The nanobody covers a patch of a bacterial cold-shock protein made mostly of loops, where exposed aromatic rings lie among arginine and lysine side chains. All structures here are computed, and every reported effect is a model's judgement of the interface rather than a measurement.

Target: MATGVVKWFDGRKGYGFIMGPGGQDVFVHYSALVCDGFKVLRQGQEVEYDMHSTSKGLQALAVRALKRRATTAASQV

Starting nanobody: QVQLVESGGGLVQAGGSLRLSCAASGITSSIVNEGWYRQAPGKERELVAGILVDSGAPYYADSVKGRFTISRDNAKNTVYLQMNSLKPEDTAVYYCAALAYLGTYKEYWGQGTQVTVSS

Predicted structure:
Amino acid sequence: MATGVVKWFDGRKGYGFIMGPGGQDVFVHYSALVCDGFKVLRQGQEVEYDMHSTSKGLQALAVRALKRRATTAASQV
Amino acid sequence: QVQLVESGGGLVQAGGSLRLSCAASGITSSIVNEGWYRQAPGKERELVAGILVDSGAPYYADSVKGRFTISRDNAKNTVYLQMNSLKPEDTAVYYCAALAYLGTYKEYWGQGTQVTVSS
């Protein structure tokens, strides 16, 4: 299990890249998303995923969006 | 900027079929994904099927694979859900939804159409 930030995702074509450990690009296809809705990711979104090394490079599986806590000084309720 | 109009819901016996339609209007060129969701009483809304607009690639919830087929008529900006081999468990309000991109992602939803499957 790894975490990273979405570099970009093309919602029309269903693929993009995550910035993985050390800033390496990790490919993500929409079929790897574990979500309740549309199979898209947003640029800058934090995700957790299973990182796999393939002959064509790094690929993400079981990709989940991470919810962020509110970042105000009050932190959370 | 995008309006969705649903049709095709109703009452059907188990084992029967229904076809839902969802016509999109407005700035439809901004739509990147479309799909169908459903919500049964006392349950959370769940994805049923979606379709990527550019590739036409469909995706389905496991519970409906093999029974439901999503398709899109690009000329009419209309998405269909063919529902075959219906079960009482498919009873829900079905919502058409579209995801549009105009600098940010925005979601648009229909008003919902009731599907009731009797045993």

Numbering runs sequentially along each chain, not by an antibody scheme. Every mutation is in the nanobody, and each mutant is built on and compared with the running best, initially the starting design.

## Mutant 1: positions 54 and 105

Aspartate 54 to tyrosine comes with tyrosine 105 to tryptophan. Asp54, in CDR2, forms a salt bridge with target Arg12, while Tyr105, in CDR3, rests against target Arg42. Predicted binding is weaker. The model cannot place this mutant reliably, and either the lost charge or the larger ring could be responsible.

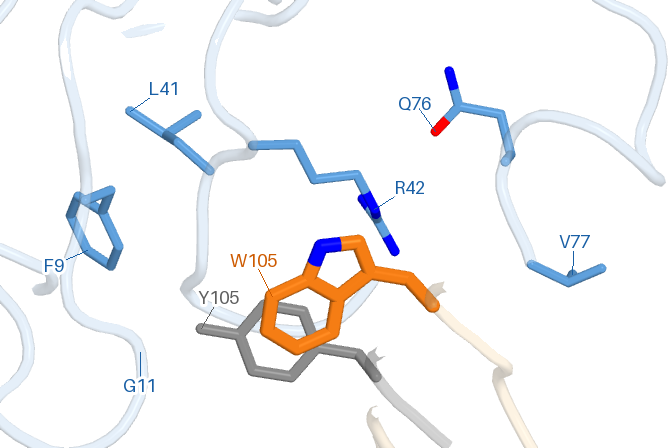
Tyrosine 105 to tryptophan near target Leu41 and Arg42, with the old side chain gray, the new one orange and target residues blue. Only one of the repeated predictions is pictured each time, with dashes for its possible hydrogen bonds; the description keeps to bonds found in a majority of the models.

## Mutant 2: position 99

Leucine 99 to tryptophan enlarges a CDR3 side chain that lies against target Phe38 and Val40. This is predicted to destabilize the complex. No dependable pose emerges, but an indole may be too bulky for the space leucine fills.

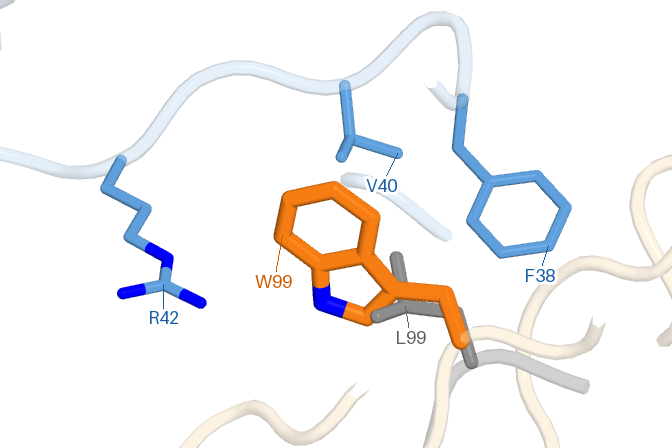
Leucine 99 to tryptophan beside target Phe38, Val40 and Arg42.

## Mutant 3: position 99

Leucine 99 to arginine puts a charge at that same contact with target Phe38 and Val40. The predicted effect is negative, and the binding mode is uncertain. Taken with tryptophan, this suggests that the site prefers a moderately sized hydrophobic residue.

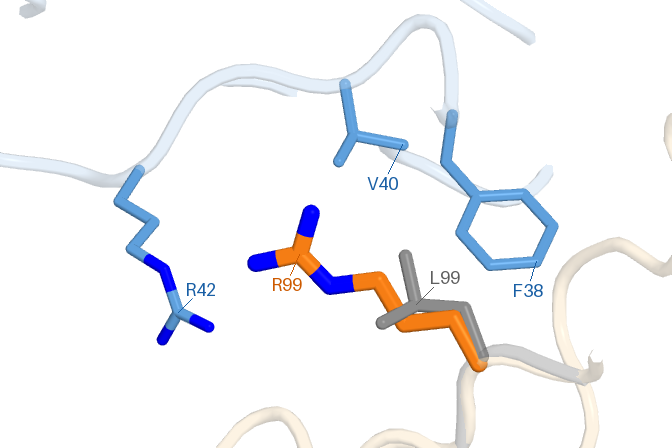
Leucine 99 to arginine, overlaid on the earlier pose with target Phe38, Val40 and Arg42.

## Mutant 4: positions 32 and 57

Valine 32 to isoleucine is paired with alanine 57 to glycine. Val32, in CDR1, leans on target Arg12, and Ala57, in CDR2, on target Tyr30. Predicted binding is essentially unchanged. With the pose unresolved, these small changes could be individually harmless or could offset each other. Neither is kept.

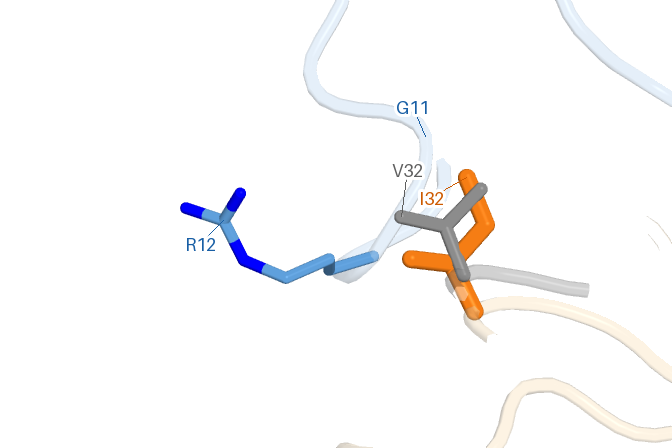
Valine 32 to isoleucine beside target Gly11 and Arg12.

## Mutant 5: positions 35 and 105

Here glycine 35 to glutamate joins tyrosine 105 to phenylalanine. Gly35, in CDR1, only grazes target Phe38, and Tyr105 contacts target Arg42. The pair is predicted to weaken binding. There is no trustworthy geometry to inspect. An acid might crowd the target's phenyl ring, though the missing hydroxyl could matter too.

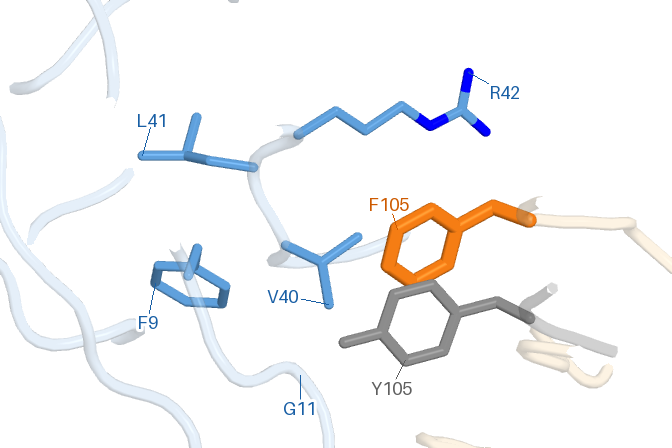
Tyrosine 105 to phenylalanine near target Val40, Leu41 and Arg42.

## Mutant 6: position 59

Tyrosine 59 to phenylalanine removes a hydroxyl from CDR2. The tyrosine sits against target Tyr30 and Lys39 and hydrogen-bonds to the Lys39 backbone. By the model, this mutant is less likely to bind. Its placement is uncertain, but since only the hydroxyl differs, a hydrogen-bonding group probably matters here.

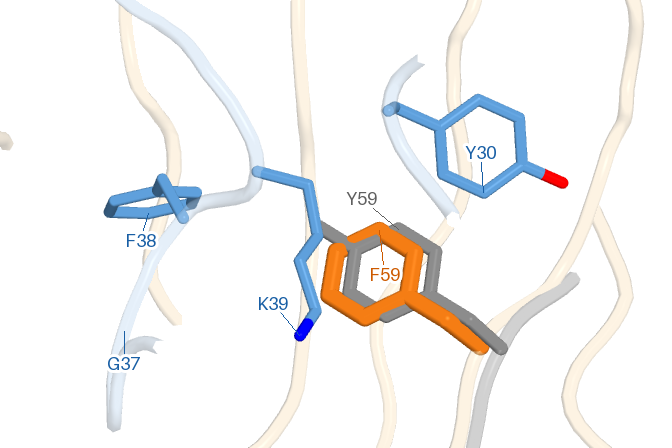
Tyrosine 59 to phenylalanine among target Tyr30, Phe38 and Lys39.

## Mutant 7: position 105

Tyrosine 105 to arginine replaces the ring that touches target Arg42. The change is predicted to destabilize the complex, and no clear pose results. Repulsion between the arginines is plausible, although it would not explain the earlier double mutants with neutral rings here.

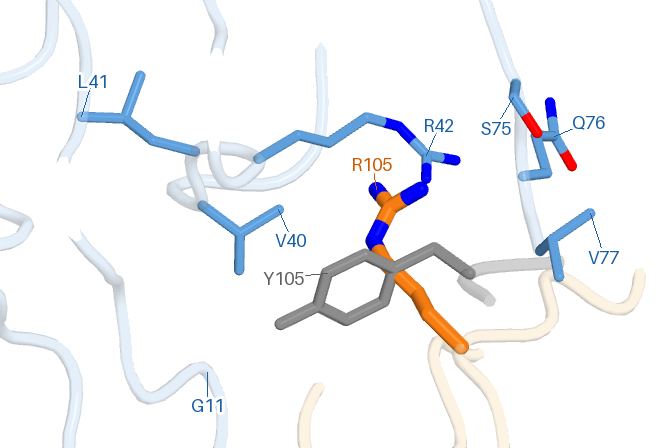
Tyrosine 105 to arginine near target Val40, Arg42 and Ser75.

## Mutant 8: position 31

Isoleucine 31 to glutamine alters a CDR1 residue that just brushes target Arg12. Predicted binding is weaker. The model settles on no arrangement, and so marginal a contact does not explain the loss.

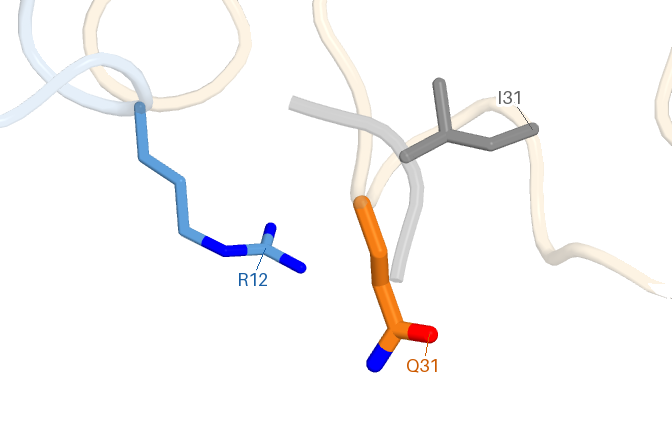
Isoleucine 31 to glutamine, overlaid on the earlier pose with target Arg12.

## Mutant 9: position 57

Alanine 57 to isoleucine adds bulk where a methyl group meets target Tyr30. The predicted effect is negative. The pose remains in doubt, but there may be too little room beside the ring for isoleucine.

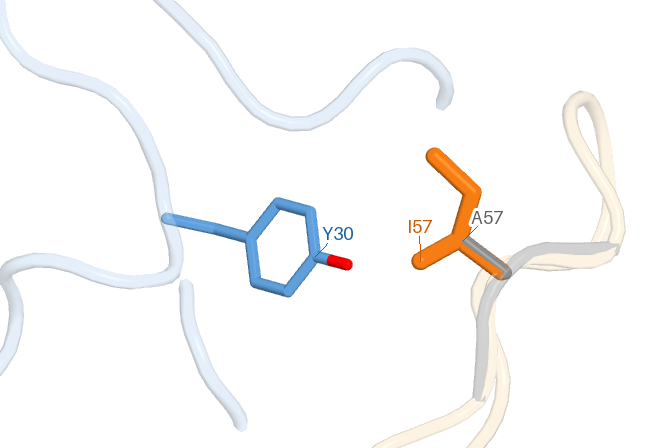
Alanine 57 to isoleucine, overlaid on the earlier pose with target Tyr30.

## Mutant 10: positions 30 and 57

Serine 30 to aspartate accompanies alanine 57 to valine. The nanobody's Ser30, in CDR1, hardly reaches target Arg12, while Ala57 abuts target Tyr30. Predicted binding stays about level, without a reliable pose, and the starting design remains the running best. Valine may fit where isoleucine does not, or an acid near the arginine may compensate for it.

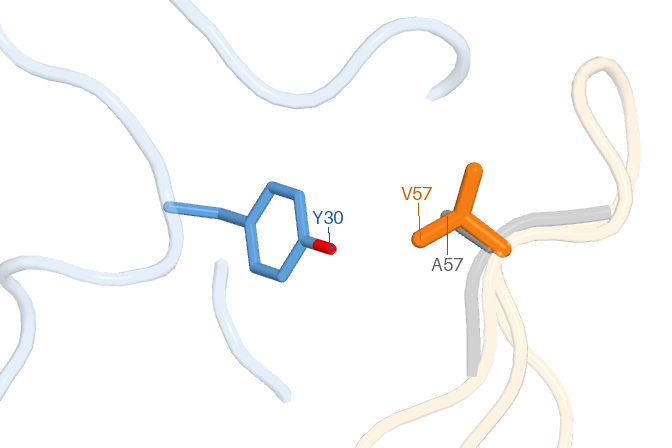
Alanine 57 to valine, overlaid on the earlier pose with target Tyr30.

## Mutant 11: positions 52 and 99

Leucine 52 to aspartate is combined with leucine 99 to phenylalanine. Leu52, in CDR2, contacts target Lys13 and Tyr30, and Leu99 contacts target Phe38 and Val40. Together they are predicted to weaken binding. The complex is poorly defined, and either leucine could be missed, as both provide nonpolar packing against target rings.

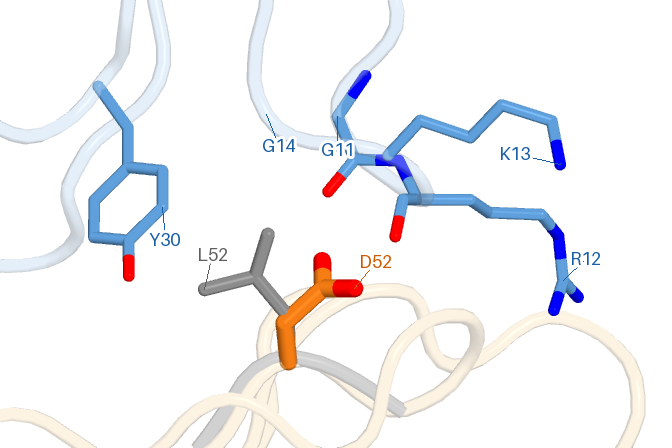
Leucine 52 to aspartate, overlaid on the earlier pose with target Arg12, Lys13 and Tyr30.

## Mutant 12: positions 54 and 107

Aspartate 54 to phenylalanine comes with glutamate 107 to aspartate. Asp54 pairs with target Arg12, and Glu107, in CDR3, skims target Phe38. The predicted effect is roughly neutral, and neither mutation is retained.

Phe54 lies against target Arg12 and Lys13, while Asp107 finds no consistent partner. The nanobody's Leu52 loses target Lys13, and its Tyr59 loses target Tyr30. An aromatic face against basic side chains may make up for the salt bridge, but the paired mutation leaves that unproven.

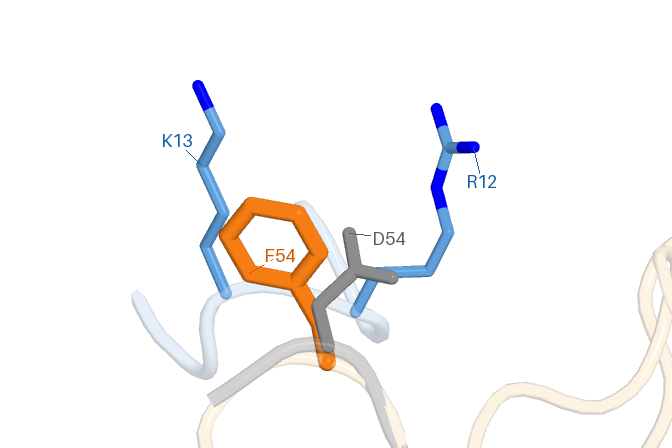
Aspartate 54 to phenylalanine beside target Arg12 and Lys13.

## Mutant 13: position 107

Glutamate 107 to threonine puts a shorter, neutral residue at the glancing contact with target Phe38. This is predicted to strengthen binding, and the mutant becomes the running best.

Thr107 itself still scarcely meets Phe38. Elsewhere, nanobody Asn33 gains a hydrogen bond to the backbone of target Gly11, and nanobody Tyr59 now packs against target Phe38. The benefit therefore looks indirect: removing the charge may let the neighbouring loops settle more closely.

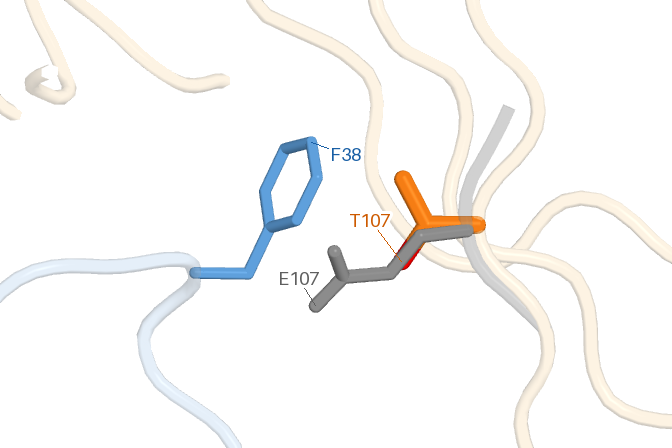
Glutamate 107 to threonine beside target Phe38.

## Mutant 14: positions 33 and 59

Asparagine 33 to isoleucine and tyrosine 59 to histidine are added to the Thr107 design. Asn33, in CDR1, touches target Phe38 and hydrogen-bonds to the target's Gly11 backbone. Tyr59 contacts target Tyr30, Phe38 and Lys39, with a hydrogen bond to the Lys39 backbone. Predicted binding is much stronger, and both mutations pass into the running best.

The pose shifts. Ile33 packs against target Tyr30 and Phe38, while His59 meets target His29 and Ser31, hydrogen-bonding to the serine. In the nanobody framework, Arg45 gains a salt bridge with target Asp36, Tyr37 gains a hydrogen bond to the backbone of target Gly37, and Leu47 moves from target Gly37 to Ser31. The backbones of nanobody Ser29 and Ile31 give up their hydrogen bonds to target Arg12.

Isoleucine plausibly suits the aromatic pair better than an amide does, and histidine retains the hydrogen-bonding ability that phenylalanine lacked. The credit cannot be divided between them.

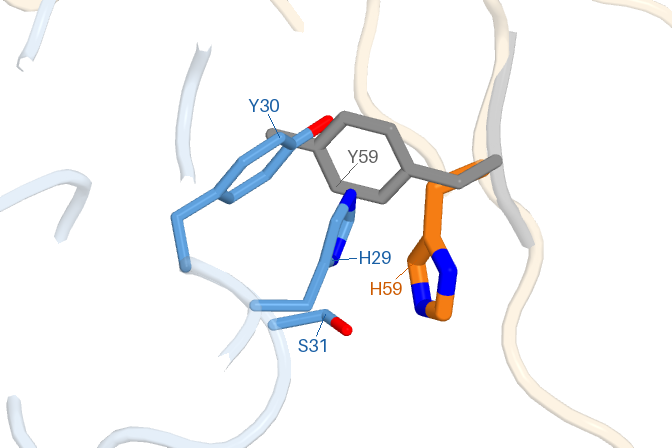
Tyrosine 59 to histidine beside target His29, Tyr30 and Ser31, with the previous nanobody superposed on the mutant's pose.

## Mutant 15: position 32

Valine 32 to asparagine makes a polar residue of one that now rests on target Gly11 and Arg12. The mutation is predicted to destabilize the complex severely. The nanobody adopts a different pose, with Asn32 against target Phe27 and Lys56, hydrogen-bonded to the Lys56 backbone and to target Gln59. Those bonds apparently cannot replace the arrangement that valine's nonpolar packing supports.

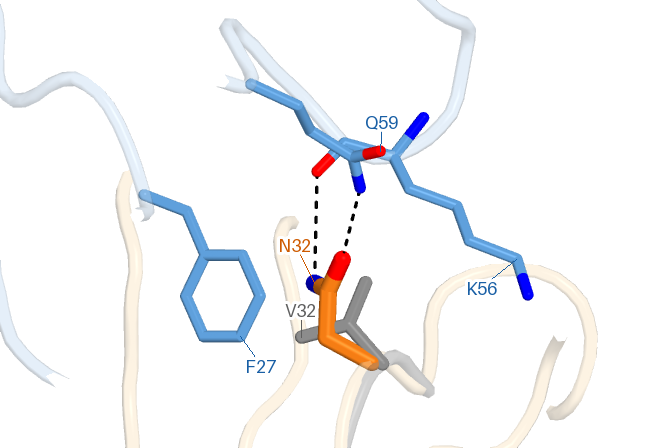
Valine 32 to asparagine near target Phe27, Lys56 and Gln59, with the previous nanobody superposed on the mutant's pose.

## Mutant 16: position 32

Valine 32 to alanine trims the same contact with target Gly11 and Arg12. By the model, this mutant is far less likely to bind. The pose again changes, leaving Ala32 in faint contact with target Lys56 and Gln59. Since isoleucine was tolerated in an earlier double mutant, the position seems to need branched hydrophobic bulk.

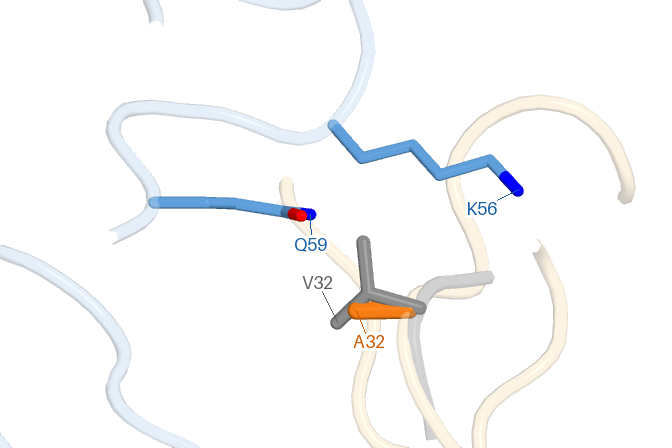
Valine 32 to alanine near target Lys56 and Gln59, with the previous nanobody superposed on the mutant's pose.

## Mutant 17: position 52

Leucine 52 to aspartate, now on its own, replaces the side chain lying against target Lys13 and Tyr30. The predicted effect is strongly negative, and no convincing pose is found. Although lysine could pair with an acid, the useful contact is probably nonpolar, involving its methylene chain and the tyrosine ring.

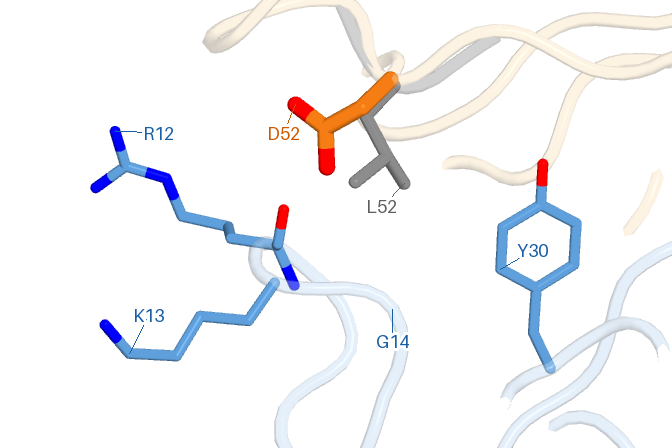
Leucine 52 to aspartate, overlaid on the earlier pose with target Arg12, Lys13 and Tyr30.

## The best design and what the target favors

Mutant 14 is the overall best, carrying Ile33, His59 and Thr107. Its predicted binding is far stronger than that of the starting design, and its interface is modelled with confidence.

Final nanobody: QVQLVESGGGLVQAGGSLRLSCAASGITSSIVIEGWYRQAPGKERELVAGILVDSGAPHYADSVKGRFTISRDNAKNTVYLQMNSLKPEDTAVYYCAALAYLGTYKTYWGQGTQVTVSS

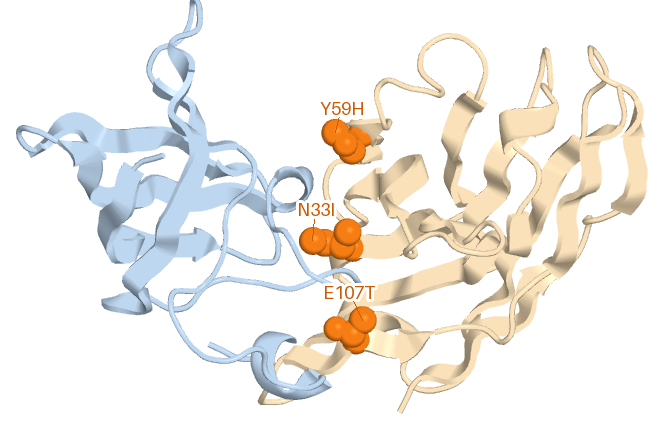
The whole final complex, with the target pale blue, the nanobody pale orange and side chains that differ from the start as orange spheres.

The predictions favor hydrophobic cover for the target's Phe38 and Tyr30. Nanobody Ile33 touches both, Leu52 covers Tyr30, and Tyr37, Leu47, Ala97 and Leu99 gather around Phe38. Target Gly11 and Arg12 suit a branched nonpolar residue at nanobody position 32.

Around this core, the model favors a hydrogen-bonding ring at nanobody position 59, with histidine reaching target Ser31, and a small neutral residue at 107, where threonine now bonds to the target's Phe38 backbone. Nanobody Tyr105 ends up against target Gly11 and Val40. Salt bridges join nanobody Arg45 to target Asp36 and nanobody Asp54 to target Arg12, though the latter may be replaceable.

On the nanobody, the predictions argue most strongly against shrinking Val32 or making it polar, and against an acid at 52. They also disfavor tryptophan or arginine at 99, arginine at 105, phenylalanine at 59, isoleucine at 57 and glutamine at 31, all tested only on the starting design.